A loop phenylalanine stands out in the site this antibody Fv addresses on the [ribosomal protein bS18]-alanine N-acetyltransferase of an Oscillospiraceae bacterium. All structures and binding effects here come from calculation, not from experiment.

Target: MIEFVLMEKRHLDGLVKVEEECFNSGYAKNTFEKELENKIAVYFVAEEADEVLGYAGMWNICGSADIMNVGVLKKNRCMGIAQKLLFVIEDYCRRNNVFEINLEVRKSNIPARNLYKKLGYNEIDVRKGYYDGKEDAVIMKKILTGDEK

Starting Fv: VH: DVQLQESGPSLVKPSQTLSLTCSVTGDSITYQAWSWIRKFPGNRLEYMGYVVSEDNTYYNPSLKSRISITRDTSKNQYYLDLNSVTTEDTATYYCANHTLEYWGQGTLVTVSA VL: DIVLTQSPATLSVTPGNSVSLSCRASQSVFAALHWYQQKSHESPRLLIKFASTRMSGIPSRFSGSGSGTDFTLSINSVETEDFGMYFCQQVAEHPMTFGGGTKLEIK

Structure prediction before any mutation:
Amino acid sequence: MIEFVLMEKRHLDGLVKVEEECFNSGYAKNTFEKELENKIAVYFVAEEADEVLGYAGMWNICGSADIMNVGVLKKNRCMGIAQKLLFVIEDYCRRNNVFEINLEVRKSNIPARNLYKKLGYNEIDVRKGYYDGKEDAVIMKKILTGDEK
Amino acid sequence: DVQLQESGPSLVKPSQTLSLTCSVTGDSITYQAWSWIRKFPGNRLEYMGYVVSEDNTYYNPSLKSRISITRDTSKNQYYLDLNSVTTEDTATYYCANHTLEYWGQGTLVTVSA
Amino acid sequence: DIVLTQSPATLSVTPGNSVSLSCRASQSVFAALHWYQQKSHESPRLLIKFASTRMSGIPSRFSGSGSGTDFTLSINSVETEDFGMYFCQQVAEHPMTFGGGTKLEIK
């Protein structure tokens, strides 16, 4: 049974593995340790039998949440884990006086953009060359007005 | 493209209410949260507050008893009301989205007898 | 309130030289610090968000660094269009606060 829980120290080795597979960055274990101490950061982990399957993190910026990363191991994709992580983040935001959620997504990533639109995000802007000077980002926002859907 | 424009009086007498309008074009006001910021003579910036909806506002505690920020979705506008002004409220007033990525041009309001 | 102290208050520079502007917070703001430019007769323009993320359309000669309490905005090879005011802002907690600014002027 997959559980969605707040990030803890016990998750760090698994999180490094997800980060290495999903992103072309060498996130050091101590980077996640620093995020544990960051009072504006909130990370949720999808886990099963002590295995980290994926994660999503955000920073709460005075009631405006920025999604930092969403990562799911390739073998665990297409199981709705990313969507559930986003639901858990949104539920957390509603319970903690967060009124909007922001994210950036590659312009070419049509599946992710379609998922976010389905979840109620609006495309607000395009930031040219955001990804390594080569690819544009679509900026998406969701206002949390107290609607329950 | 989102654009913001402040409008309102350039001169207000002490003890009166300063009332400003921000007109938003290029997107629905309901897609974001909106802020007011002011810049005093001498280049000091102050974050005044934001509005998300009628039930969700924030006001800087330094202004809490004097400030009101409201919106009108039918006009795609939001407003600043600052009560009981003094000469110390003389500043350039800016509207902006809450993440302060889009700013109006600013309007100078002088509080003088 | 979190106090942001910017230094120097004024920085005179010959175009082509590089400069660094300092912002110090009275308590940790983690990476929740933004940098703005304001030229004469213009509104503030967001340059750098979250200490180091350059906004789209901002020239690569601008960069930000730091975390916690000490932050730096660097401008490599200053151009004449860069002269004006620079402000830092903390967004870690309400009320959001700004530094007093650094004026970048021609030497």

Each chain is numbered sequentially. H: and L: mark the binder's heavy and light chains, and unprefixed residues are the target's. The starting Fv is the first lead.

## Design 1: three heavy loops

Q: What does H:Q32W + H:Y50L + H:Y102N do?

A: It is predicted to be severely damaging. In the current lead, H:Q32 lies against K141, H:Y50 against F99, and H:Y102 hydrogen-bonds to D125. The variant cannot be placed reliably, so its contacts offer no explanation.

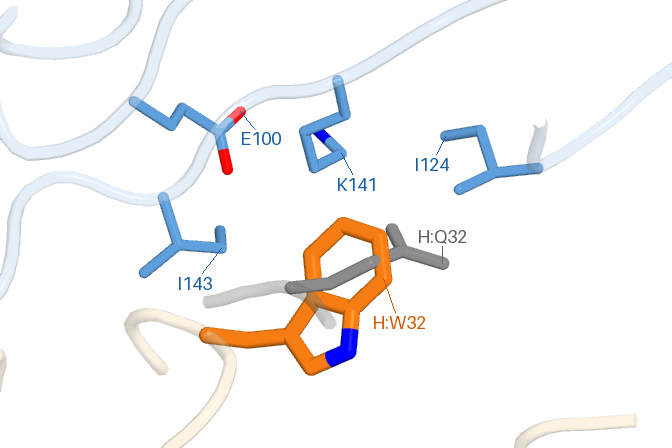
H:Q32W near E100, I124, K141 and I143, with the old side chain gray, the new one orange and the target blue. Dashes in these pictures mark polar contacts in a single prediction; the text goes by what most predictions agree on, which may be fewer bonds.

## Design 2: aliphatics in CDR-L1

Q: How does L:F30L + L:A32I fare?

A: The calculation strongly disfavors it. L:F30 rests on K39, while L:A32 grazes I40 and I61. No dependable pose emerges, leaving lost ring contact and crowding as guesses.

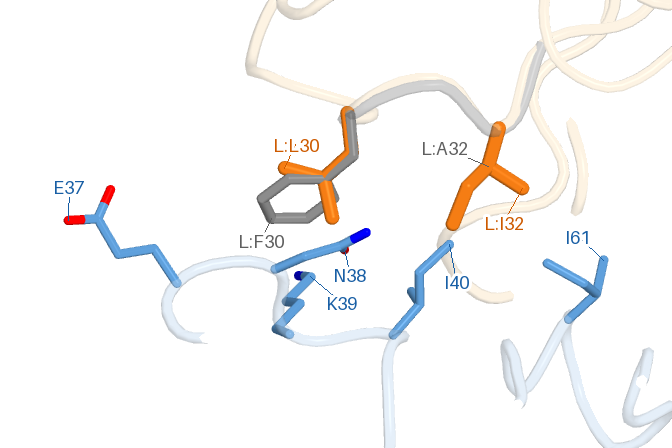
L:F30L + L:A32I, laid onto the lead's pose, near K39, I40 and I61.

## Design 3: moving hydrophobic bulk

Q: What about H:D27F + H:T99I + L:F30A?

A: This is expected to hurt badly. H:D27 only brushes I124, and H:T99 sits loosely among polar S64, E100, N102 and K141. Isoleucine may suit those neighbors poorly, and alanine removes the ring beside K39, but the variant's placement is too uncertain to tell.

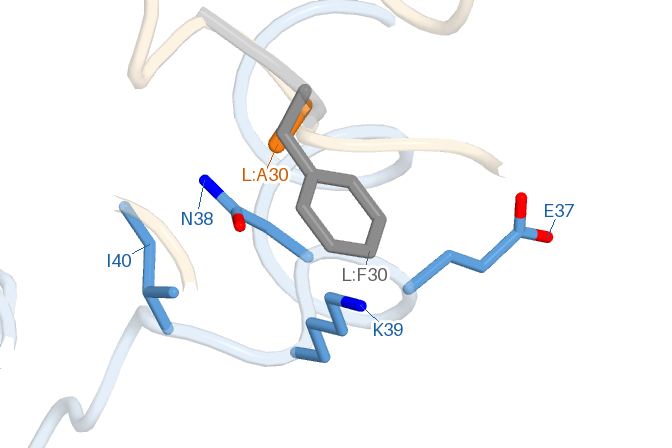
L:F30A beside N38, K39 and I40.

## Design 4: a methyl and a hydroxyl

Q: What follows from H:S53T + L:F30Y?

A: The pair is predicted to be advantageous and becomes the current lead. H:T53 just reaches T145, where serine had no steady contact. L:Y30 keeps K39 and adds I40. Both slightly extend an existing side chain, and either could supply the gain.

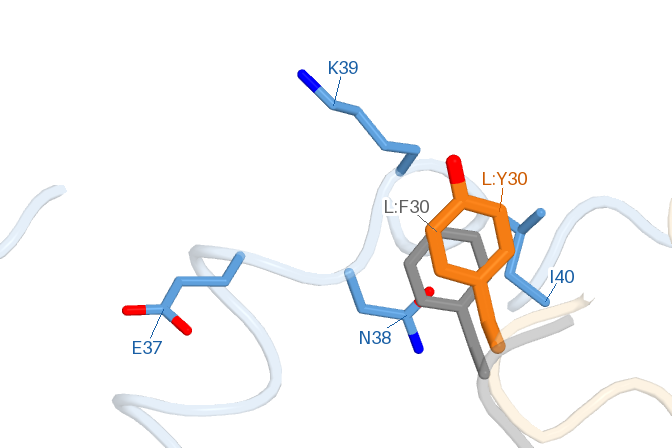
L:F30Y beside N38, K39 and I40.

## Design 5: CDR-H1 and CDR-L2

Q: How is H:Y31D + L:S56L judged?

A: It is heavily disfavored by the calculation. H:D31 gains a hydrogen bond to N122 but loses the tyrosine's contact with I124. L:L56 meets Y130, giving up serine's contact with R127 and its hydrogen bond to the K128 backbone, which a leucine side chain cannot make. The losses apparently outweigh the gains.

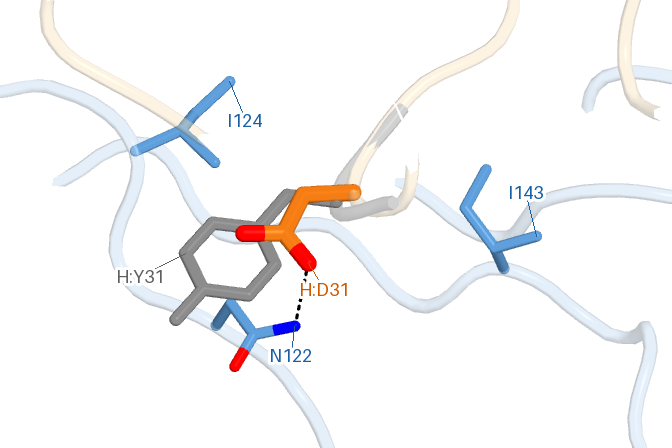
H:Y31D near N122, I124 and I143.

## Design 6: both first loops

Q: What comes of H:D27E + L:Y30N + L:A32V?

A: Considerable damage is predicted. H:E27 loses a faint contact with E123 and I124. L:N30 trades K39 and I40 for a hydrogen bond to N38, and L:V32 presses against I40 and W59. H:Y31 also leaves N122 and I124, suggesting that the whole Fv shifts.

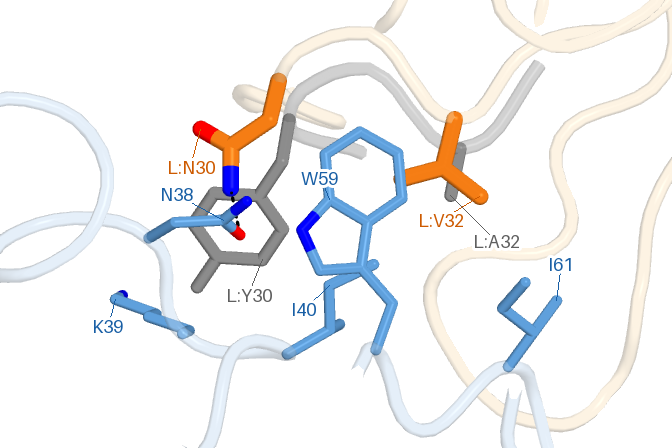
L:Y30N + L:A32V among N38, K39, I40, W59 and I61.

## Design 7: neighboring light positions

Q: What is the effect of L:K49N + L:F50L?

A: It is expected to hurt. Shortening framework L:K49 removes a like-charge approach to R127, but also a salt bridge to E104. L:L50 keeps W59 and I61 yet misses D66, and H:Y31 moves from N122 and I124 to I143. The lysine's charge and the ring's reach may both matter.

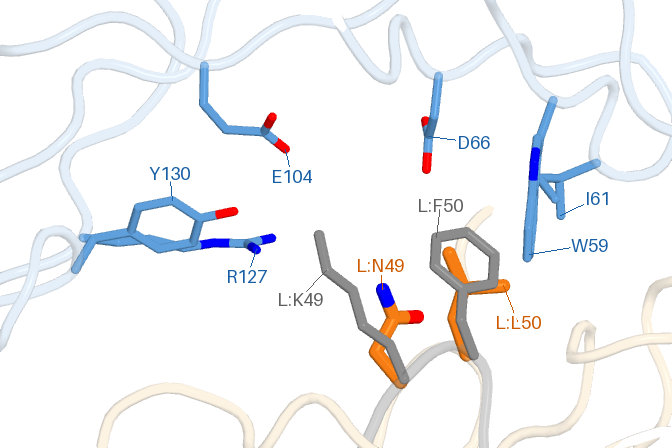
L:K49N + L:F50L near W59, I61, D66, E104 and R127.

## Design 8: CDR-L1 and CDR-L3

Q: Where does L:A31M + L:E93V land?

A: The calculation disfavors it by a wide margin. L:A31 sits against W59, and L:E93 skims C62. Methionine may be too long for that space, though no trustworthy pose is available to show it.

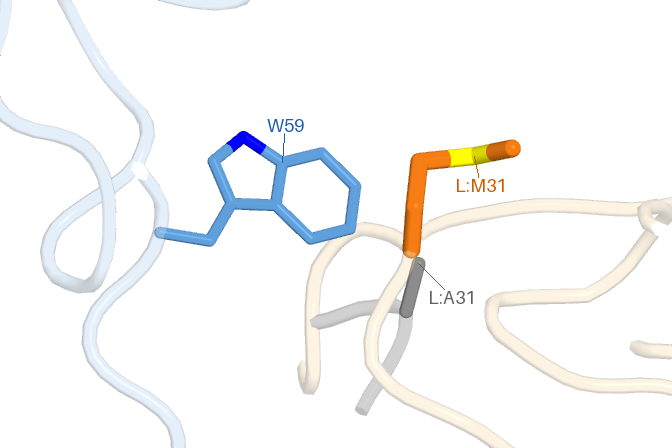
L:A31M beside W59.

## Design 9: larger heavy-chain residues

Q: What happens with H:Y31W + H:A33I + H:T99K?

A: The set is favored by the calculation and becomes the current lead. H:W31 retains N122 and I124, while H:I33 extends alanine's F99 contact to E100. H:K99 exchanges a hydrogen bond to K141 for a salt bridge with D66.

Nearby, H:N56 meets F99 as H:Y50 and H:H98 leave it, H:H98 bonds to the C62 backbone, and H:Q32 leaves I124. Fuller packing and charge pairing are plausible reasons, but no replacement is isolated.

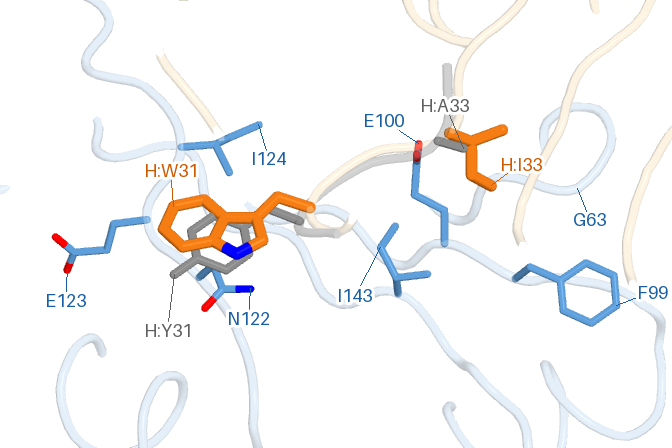
H:Y31W + H:A33I near F99, E100, N122 and I124.

## Design 10: two tryptophans

Q: How does H:Y50W + L:F50W compare?

A: It is predicted to be very damaging. H:Y50 now lightly touches C62 and G63, while L:F50 spans W59, I61 and D66. The larger rings might not fit, but the variant has no reliable placement to confirm this.

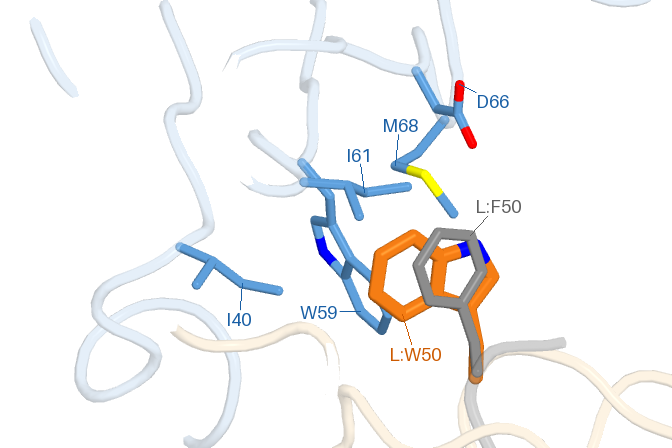
L:F50W near I40, W59, I61, D66 and M68.

## Design 11: exchanging rings

Q: What does H:Y102H + L:F50Y bring?

A: A large loss is expected. L:Y50 keeps the phenylalanine's contacts and adds a hydrogen bond to D66. However, H:H102 loses the bond to D125, and H:Q32 leaves K141. Histidine may be too short, or the new hydroxyl may disturb D66, the partner of H:K99.

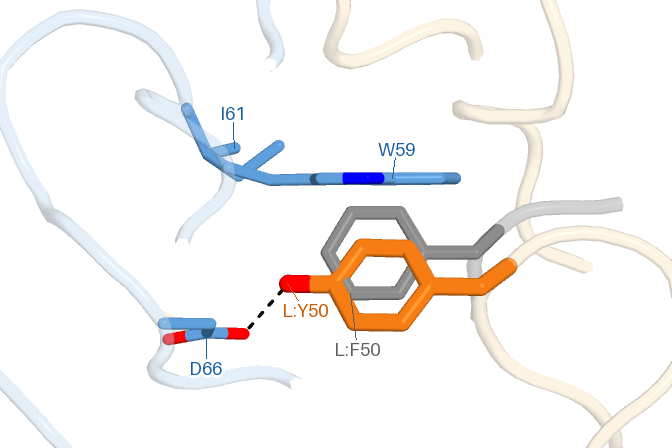
L:F50Y against W59, I61 and D66.

## Design 12: serine and glutamine

Q: What is the verdict on H:T53S + L:Y30Q?

A: The calculation disfavors it. H:S53 brushes T145 much as threonine does. L:Y30, by now against N38 and K39, becomes a glutamine that keeps only N38. This hints that a ring lying along the lysine is useful.

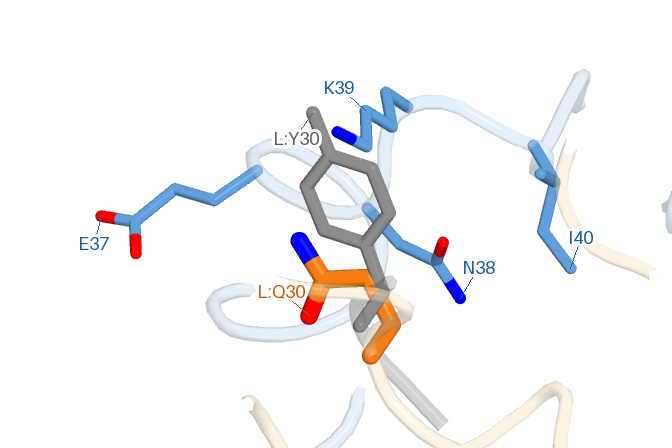
L:Y30Q beside N38, K39 and I40.

## Design 13: CDR-H1 and CDR-H2

Q: How does H:W31R + H:N56T turn out?

A: It is expected to help and becomes the current lead. H:R31 keeps N122 but drops I124, and H:T56 meets F99 as asparagine did. H:Y50 returns to F99 and hydrogen-bonds to the C62 backbone. The replaced residues' own contacts do not explain the gain, though this resettling might.

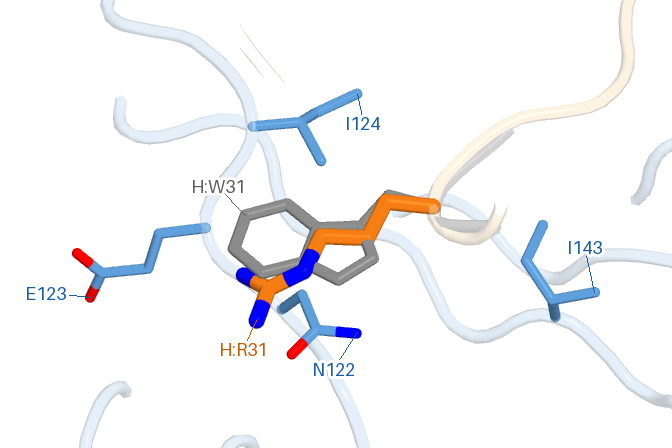
H:W31R near N122, E123, I124 and I143.

## Design 14: larger rings and a proline

Q: What results from H:V52F + L:Y30W + L:A92P?

A: The combination is predicted to be highly damaging. H:F52 adds I143 and T145 to F99, and L:W30 keeps N38 and K39. L:P92 settles against I40, which alanine only grazed along with C62. Yet H:R31 loses N122, and H:Y50 loses both F99 and its backbone bond. Added bulk may displace these contacts.

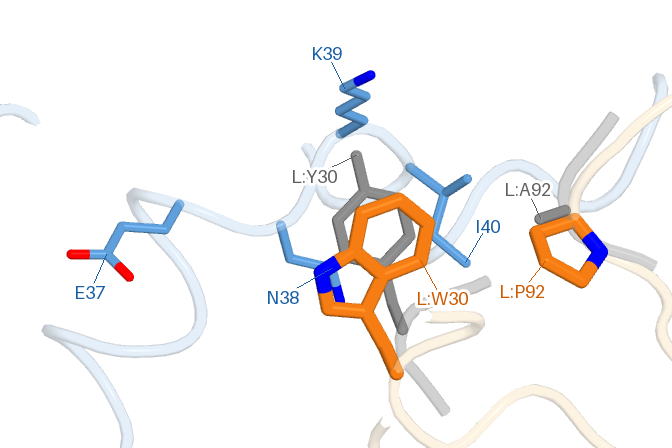
L:Y30W + L:A92P near N38, K39 and I40.

## What the target wants

Design 13 is the best overall and is strongly favored over the start, with a confidently modelled interface. It carries H:Y31R + H:A33I + H:S53T + H:N56T + H:T99K + L:F30Y.

Final Fv: VH: DVQLQESGPSLVKPSQTLSLTCSVTGDSITRQIWSWIRKFPGNRLEYMGYVVTEDTTYYNPSLKSRISITRDTSKNQYYLDLNSVTTEDTATYYCANHKLEYWGQGTLVTVSA VL: DIVLTQSPATLSVTPGNSVSLSCRASQSVYAALHWYQQKSHESPRLLIKFASTRMSGIPSRFSGSGSGTDFTLSINSVETEDFGMYFCQQVAEHPMTFGGGTKLEIK

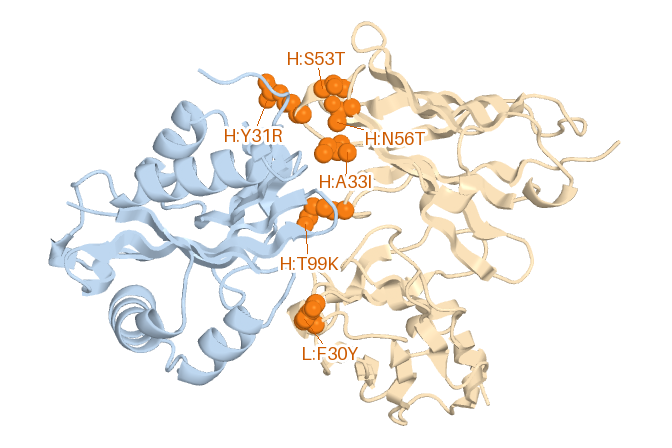
The final complex, with the target pale blue, the binder pale orange and side chains that differ from the start as orange spheres.

The predictions favor surrounding F99 with H:I33, H:Y50, H:V52 and H:T56, a single ring among compact branched side chains. W59 and I61 suit a hydrophobic patch formed by small L:A31, L:F50 and L:V91. Tyrosine at L:30 is preferred beside N38 and K39, while H:31 needs no ring and accepts arginine.

The favored design pairs H:K99 with D66, L:K49 with E104 and H:E101 with R127. H:Y102 hydrogen-bonds to D125, L:S56 to the K128 backbone, and H:Y50, H:H98 and L:H94 to the C62 backbone.

Since replacements always came in groups, individual preferences remain inferences. The calculations argue against enlarging L:A31, L:A32 or H:V52, substituting L:F50 or H:Y102, and giving up established polar contacts for extra packing.